The starting design is an antibody Fv set against an acyl carrier protein from Actinomycetes. Every structure and every effect described here is computed rather than measured.

Target: MFGKQNPQIEGPLTYDSLRSWMVEDLARRLRCAPEDIDTTKPFDALGLDSRNAVQISGALQKVVGKRLSPAVLFDHETIDALADYLAGELQIPGRTGGLDPVP

Starting design: VH: EVQLLESGPELVRLGASVKVSCKASGYTSDLADVYWVKQSHGKSLEWIGYIAPYFSTKSYNQKFKGKATLTVDKSSSTAFMHLNSLTSEDSAVYYCARLAFGGYSFYEYFYWGQGTSVTVSS VL: DIVMTQAAPSVPVTPGESVSISCRSSKSLVDLDGDDDLYWFLQRPGQSPQLLIYRASTRASGVPDRFSGSGSGTAFTLRISKVEAEDVGVYYCMQDVDTPYTFGGGTKLDVK

Predicted structure:
Amino acid sequence: MFGKQNPQIEGPLTYDSLRSWMVEDLARRLRCAPEDIDTTKPFDALGLDSRNAVQISGALQKVVGKRLSPAVLFDHETIDALADYLAGELQIPGRTGGLDPVP
Amino acid sequence: EVQLLESGPELVRLGASVKVSCKASGYTSDLADVYWVKQSHGKSLEWIGYIAPYFSTKSYNQKFKGKATLTVDKSSSTAFMHLNSLTSEDSAVYYCARLAFGGYSFYEYFYWGQGTSVTVSS
Amino acid sequence: DIVMTQAAPSVPVTPGESVSISCRSSKSLVDLDGDDDLYWFLQRPGQSPQLLIYRASTRASGVPDRFSGSGSGTAFTLRISKVEAEDVGVYYCMQDVDTPYTFGGGTKLDVK
């Protein structure tokens, strides 16, 4: 008995797919179109709160397959910053989606 | 261990204002939302509102909009609730509660202050 | 506003017996992630409330396993097995799925 369909990442986990997932997830929670999400705005300017941070980190953990503290939304306050941080921490292929991994 | 200390009992005049404080010791600092709850004598609990210090957001139960104002001083880990234009209906025990994460999508820690009794005399 | 209803205002019980306390909501408490945003609190005489159960069925840290929560959607139950004298107090359910967040009217457990 779930409210709305959680967004899914189709295909490989990359910076771009992770960023798109975050946009879709926030749009669902804010009840707006994905194109209305400004990925450069701080989460609090988008209207999110600490409860949302817990929910988002929980959903994000399922997507990336690693435990995440809700504090990551505090430390990396925008979608772009958080995606950059996670891409680095998880060694996910970069934004341009074609560069060979660097060891 | 988290402990919340609210300010002491208040006896105030009809029409006056009161400011209740809620100071945390132990760790619940910058990520903890602060709820304020009213319990009138012999009645259930009523949520007044919350303040989320990190996100600079507040939300009020419409019933208490204009009556209560919530603020926080992050440097002292102290939350405040200001009640204005007091009437006898404002006589109650007021609790603060600090909510902290311990896991996935829920507040696993719900710490309550000891309560502040406010009595409005005519 | 989501109305939280605890139909029984009080329940007498003898130590060692089990008891169930019901809570119903006027709307589903299932959030966007599929979890029930339902809490149970105990307020012992002269004390502040304390958290017993969150997410409808998960015991808070330090809460004895004789307390268990169940249910989903709009109907929830707190079960106390082998009631002890210290379990006396008023039990409240609460939702935080939509503002204003709301409490049930409370169920007093009268332990004799």

Binder residues carry HC for the heavy chain or LC for the light chain, and all others belong to the target. Numbering is sequential along each chain.

In CDR-H1, HC Asp33 hydrogen bonds to target Ser50. In CDR-H2, HC Tyr50 hydrogen bonds to target Asp49, while HC Phe55 lies across Phe43, Asp44, Leu48, Asp49, Ser50 and Ala53. CDR-H3 rests on the helical surface around target Arg51, Val54 and Pro70. The light chain meets arginines with acids: LC Asp33 pairs with target Arg28 and Arg29, and LC Asp37 and LC Asp96 pair with Arg51. Each trial is compared with the parent, the best design so far.

Q: How does a variant with HC Tyr107 to Glu, LC Asp31 to Leu and LC Leu32 to Val fare against the target?

A: It is predicted to fare worse. In the parent, HC Tyr107 lies against target Arg51 and hydrogen bonds to its backbone, LC Asp31 grazes Gly3 and Gln55, and LC Leu32 rests on Arg28 and Arg29. The variant cannot be placed reliably, and no single edit can be blamed.

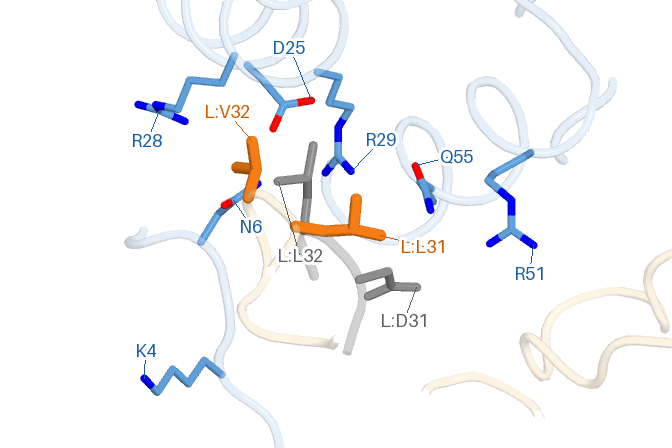
LC Leu32 to Val and LC Asp31 to Leu, with old side chains gray, new ones orange, and target residues including Arg28, Arg29 and Gln55 blue. Dashes in these pictures mark polar contacts in a single prediction; the text counts only contacts that most of the models share.

Q: How do HC Leu31 to Gln, LC Leu32 to Lys and LC Asp96 to Ala alter recognition?

A: Predicted recognition worsens. The edits replace a leucine lying on target Phe74, put a positive charge where LC Leu32 meets two arginines, and remove an acid paired with Arg51. Charge repulsion may contribute, but there is no dependable structure to check.

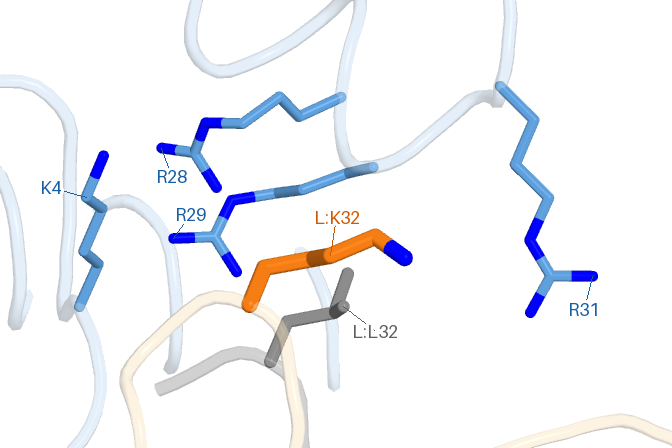
LC Leu32 to Lys, with target Lys4, Arg28, Arg29 and Arg31.

Q: What does HC Tyr107 to Ser do to complex formation?

A: Complex formation is predicted to be favoured, and this variant becomes the parent. The CDR-H3 serine gives up the tyrosine's hold on target Arg51 and makes no lasting contact itself. However, HC Phe101 trades target Pro70 for Arg51, HC Phe106 gains Ser57, and HC Leu31 reaches Pro70. A smaller side chain may let its neighbours settle better, outweighing the loss of the salt bridge from LC Asp33 to target Arg28.

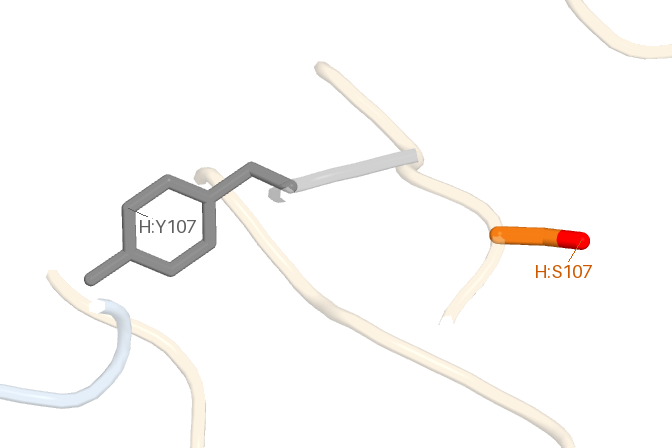
HC Tyr107 to Ser, with the old binder laid onto the new pose.

Q: Does HC Asp33 to Asn leave binding intact?

A: No, it is predicted to impair binding severely. The aspartate sits near target Asp49, so removing its charge might seem helpful. But it also hydrogen bonds to both the backbone and the side chain of Ser50, and a neutral amide probably accepts those bonds less strongly. The variant's own position is uncertain.

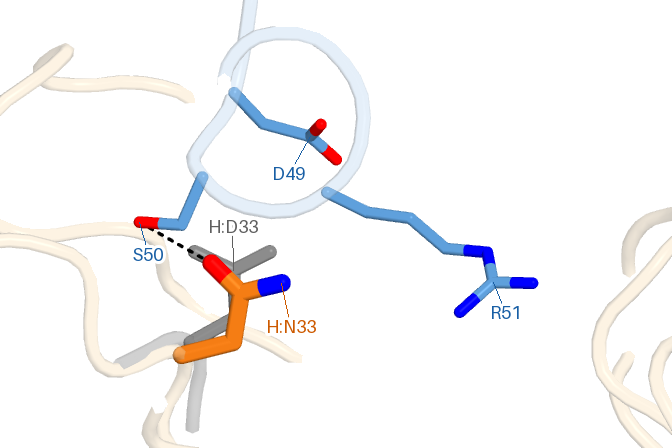
HC Asp33 to Asn, with target Asp49, Ser50 and Arg51.

Q: What is your best estimate for HC Tyr50 to Val, LC Leu32 to Tyr and LC Gly34 to Arg: do they strengthen, weaken or preserve binding?

A: They weaken it greatly, by this prediction. Valine cannot supply the hydrogen bond that HC Tyr50 makes to target Asp49. Meanwhile CDR-L1, which faces Arg28 and Arg29, gains bulk and a positive charge, the latter replacing a glycine with no regular contact. Without a trustworthy pose, these remain possible causes.

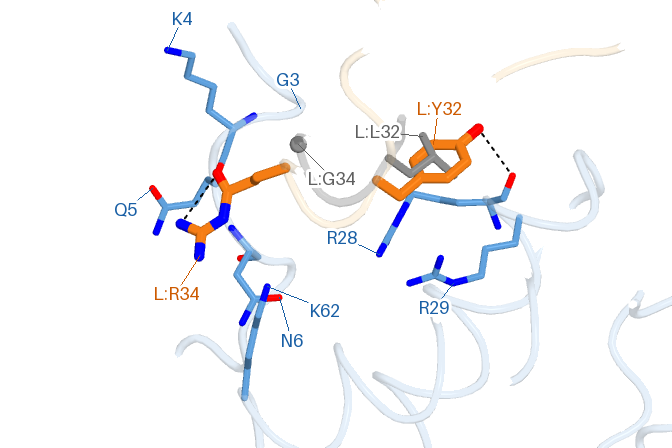
LC Leu32 to Tyr and LC Gly34 to Arg, with target residues including Lys4, Arg28, Arg29 and Lys62.

Q: How does HC Tyr54 to Phe fare compared with the parent?

A: It is predicted to fare about equally, so the parent stays. Either CDR-H2 ring lies against target Phe74, which suggests the hydroxyl is dispensable. HC Phe106 loses touch with target Ser57 at no evident cost.

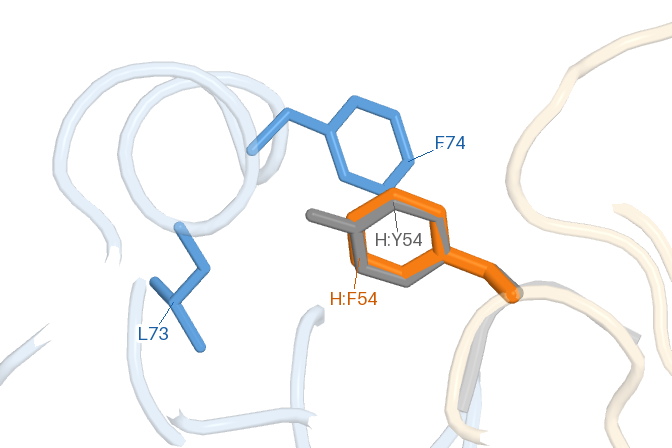
HC Tyr54 to Phe, with target Leu73 and Phe74.

Q: How does LC Leu32 to Val, by itself, alter recognition?

A: Predicted recognition is essentially unchanged, and the edit is not kept. The shorter valine no longer leans on target Arg28, but it keeps the backbone hydrogen bond to that residue and still touches Arg29.

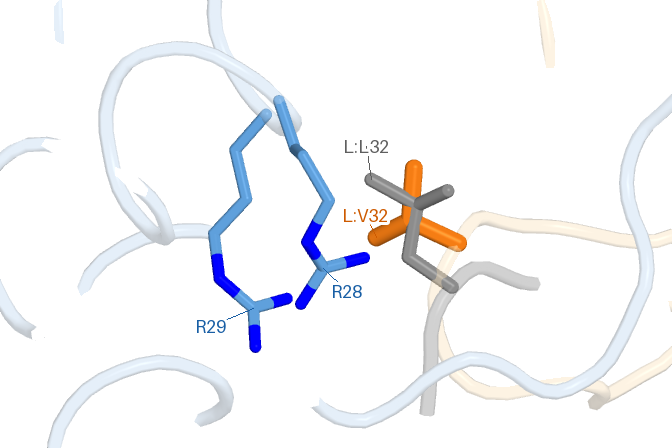
LC Leu32 to Val, with target Arg28 and Arg29.

Q: What would you predict for complex formation with HC Leu99 to Asn?

A: It is predicted to be strongly disfavoured. This CDR-H3 leucine only brushes target Arg51, and the variant has no reliable pose, so the contacts do not explain so large an effect. Perhaps a nonpolar side chain here supports the loop.

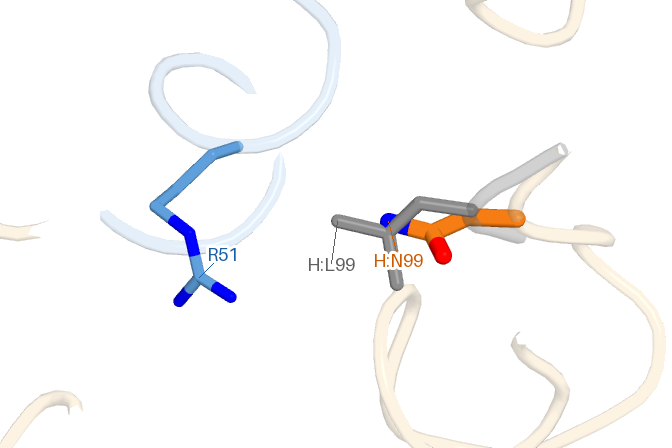
HC Leu99 to Asn near target Arg51, with the variant laid onto the parent's pose.

Q: Do HC Tyr54 to Phe, HC Gly103 to Glu and LC Asp96 to Leu leave binding intact?

A: Yes, and they greatly improve predicted binding, so all three enter the new parent. HC Phe54 stays on target Phe74, and HC Glu103 grazes Ser69 and Pro70, where glycine has no stable contact. In CDR-L3, LC Leu96 exchanges the salt bridge to target Arg51 for packing and a backbone hydrogen bond, and HC Leu99 now presses on that arginine too. Some contacts go, including that of HC Tyr104 with target Arg67.

Arginine has a hydrocarbon stem and a flat head, both of which can lie against leucine, so a snugger fit around Arg51 is a plausible explanation. Still, only the HC Tyr54 edit has been seen alone, with little effect, and the credit belongs to the set.

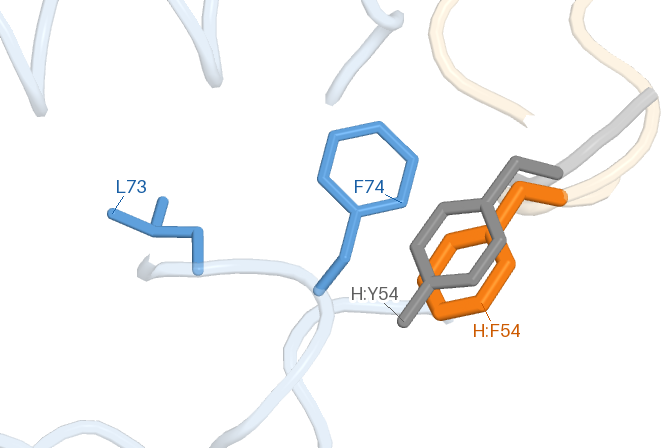
HC Tyr54 to Phe, beside target Leu73 and Phe74.

Q: On this parent, does HC Asp33 to Asn strengthen, weaken or preserve binding?

A: It again weakens binding greatly, by the computed estimate. Asparagine keeps the hydrogen bonds to target Ser50 but no longer fits closely against it. Nearby, HC Asp30 loses target Phe74, and HC Leu31 loses Ala71 and Phe74. The carboxylate may seat CDR-H1 in a way the amide cannot.

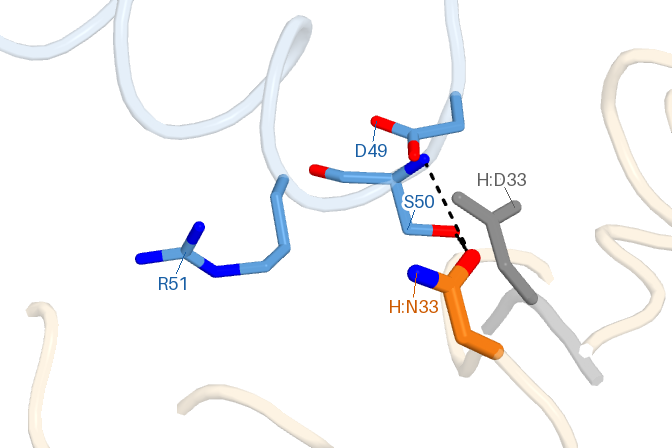
HC Asp33 to Asn, beside target Asp49, Ser50 and Arg51.

Q: How does LC Leu32 to Val fare on this parent?

A: This time it is predicted to fare worse. Like leucine, valine rests on target Arg28 and Arg29, so local contacts offer no explanation. Farther away, CDR-H1 shifts from target Ala71 toward Pro70, HC Phe106 loses Ser57, and HC Glu103 gains a hydrogen bond to Ser69. An edit tolerated in one parent can be costly in another.

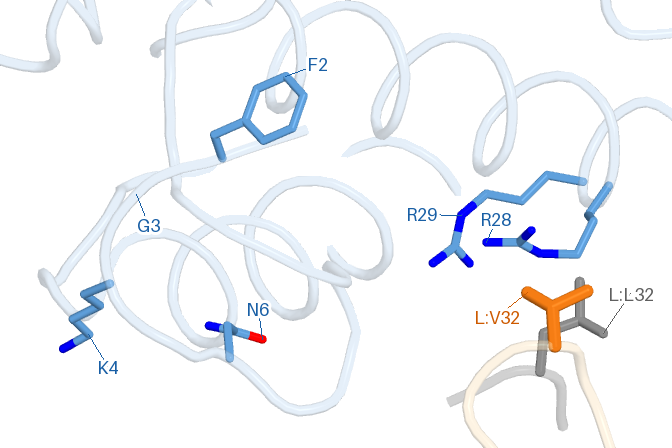
LC Leu32 to Val, with target residues including Lys4, Arg28 and Arg29.

Q: How do HC Asp33 to Asn, LC Leu32 to Val and LC Ser57 to Thr together alter recognition?

A: Predicted recognition worsens sharply. HC Asn33 again keeps its hydrogen bonds to target Ser50 but loses the packing, and LC Val32 holds Arg28 only through a backbone hydrogen bond. In CDR-L2, neither LC Ser57 nor its replacement engages the target. The HC Asp33 edit, very costly alone, is probably the main cause.

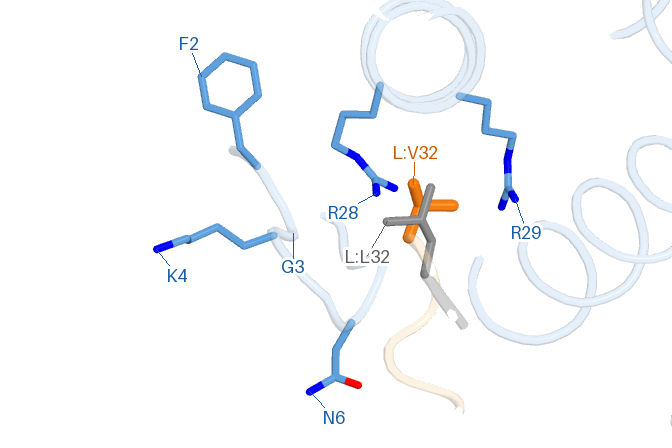
LC Leu32 to Val, with target Phe2, Gly3, Lys4, Asn6, Arg28 and Arg29.

Q: What does HC Leu99 to Asn do to complex formation on this parent?

A: Complex formation is predicted to be disfavoured. Asparagine hydrogen bonds to target Arg51 where leucine packs against it. That arginine also gains a salt bridge from HC Glu108 and a hydrogen bond from LC Tyr39, while losing its bond to the LC Leu96 backbone. CDR-H1 sheds contacts too. The new polar partners may not repay the cost of removing their water and giving up nonpolar packing.

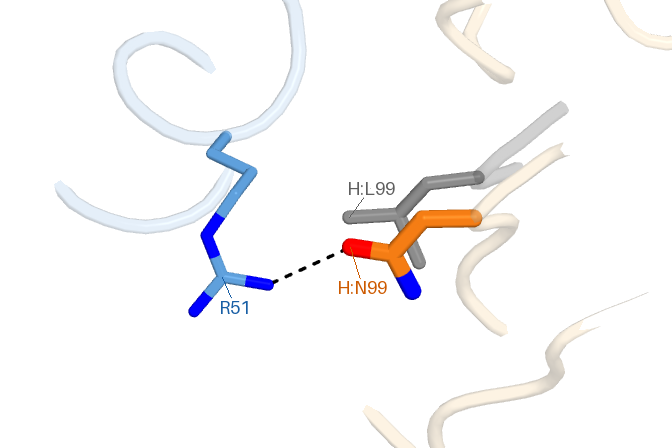
HC Leu99 to Asn, with target Arg51.

Q: Do HC Phe55 to Tyr, HC Phe101 to Gln and LC Leu96 to Glu leave binding intact?

A: No, predicted binding is badly impaired. HC Tyr55 loses target Phe43, Leu48 and Asp49, as though the hydroxyl does not fit that patch. HC Gln101 keeps Val54 and reaches Pro70 but leaves Arg51, and HC Leu99 also stops packing there. LC Glu96 retains the leucine's contacts without forming a salt bridge. All three edits add polarity, and their effects cannot be separated.

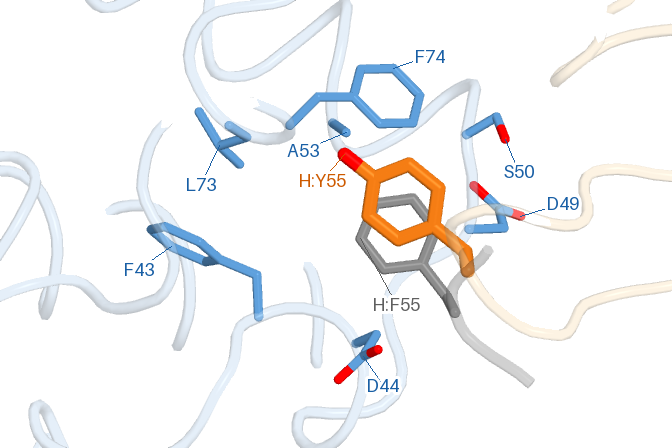
HC Phe55 to Tyr, with target residues including Phe43, Asp44, Asp49, Ala53 and Phe74.

Q: Would you estimate that HC Phe101 to Leu strengthens, weakens or preserves binding?

A: It is expected to weaken binding greatly. The ring spans target Arg51 and Val54, whereas leucine reaches only Val54, and HC Phe55 also loses Ser50. Being nonpolar seems insufficient here, perhaps because an aromatic face suits arginine particularly well.

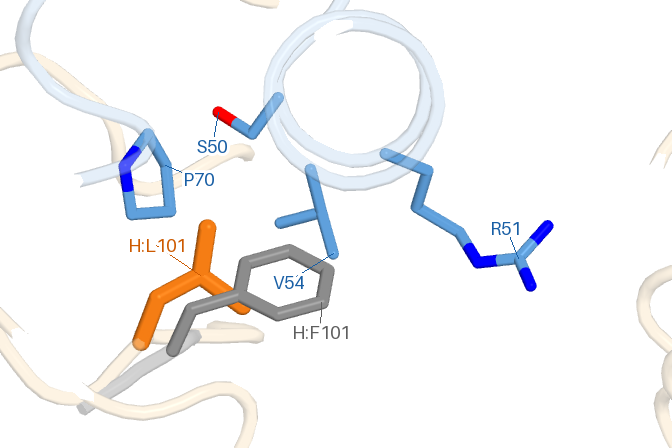
HC Phe101 to Leu, with target Ser50, Arg51, Val54 and Pro70.

Q: How does a variant with HC Gly102 to Leu, HC Ser105 to Asp and LC Leu96 to Lys fare?

A: It is predicted to fare far worse. Both CDR-H3 positions lose their light touch on target Pro70. LC Lys96 only skims Arg51, and HC Leu99 no longer packs there. Repulsion between lysine and arginine is plausible, though replacing a flexible glycine could also strain the loop.

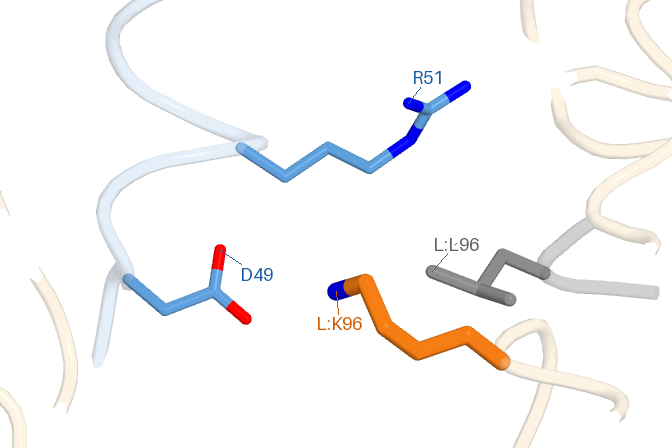
LC Leu96 to Lys, with target Asp49 and Arg51.

The best design overall carries HC Tyr54 to Phe, HC Gly103 to Glu, HC Tyr107 to Ser and LC Asp96 to Leu. It is predicted to be far better than the start, with moderate confidence in its modelled interface.

Final design: VH: EVQLLESGPELVRLGASVKVSCKASGYTSDLADVYWVKQSHGKSLEWIGYIAPFFSTKSYNQKFKGKATLTVDKSSSTAFMHLNSLTSEDSAVYYCARLAFGEYSFSEYFYWGQGTSVTVSS VL: DIVMTQAAPSVPVTPGESVSISCRSSKSLVDLDGDDDLYWFLQRPGQSPQLLIYRASTRASGVPDRFSGSGSGTAFTLRISKVEAEDVGVYYCMQLVDTPYTFGGGTKLDVK

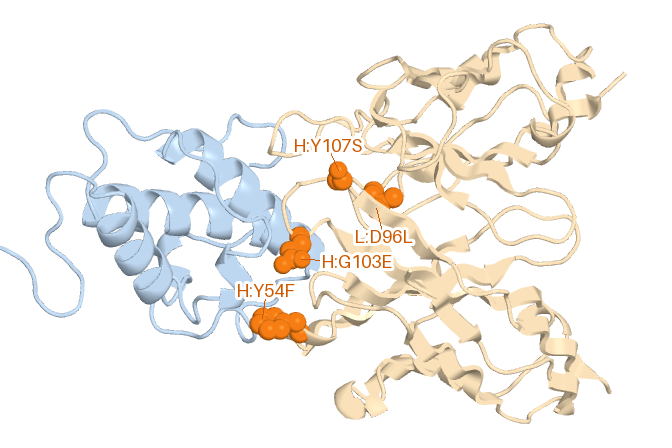
The whole final complex, with the target pale blue, the binder pale orange, and side chains that differ from the start as orange spheres.

The predictions favour a binder built around target Asp49, Ser50 and Arg51. Single edits give the clearest guidance: a carboxylate at HC Asp33 for Ser50, an aromatic ring at HC Phe101 across Arg51 and Val54, a nonpolar HC Leu99 beside Arg51, and a small HC Ser107 in place of tyrosine. Combined edits suggest, less firmly, an uncharged LC Leu96 against Arg51 and a hydroxyl-free HC Phe55 on the Phe43 patch.

Around that core, the favoured design keeps HC Tyr50 on target Asp49, HC Phe106 along the Val54 helix, and LC Leu32 on Arg28 and Arg29. HC Phe54 meets Phe74, where tyrosine serves about as well. LC Asp33, LC Asp37 and LC Asp98 pair with target Arg29, Arg51 and Arg31, respectively. The predictions argue against neutralising HC Asp33, taking the ring from HC Phe101, making the nonpolar side chains around Arg51 polar and, more tentatively, placing positive charge opposite the target's arginines.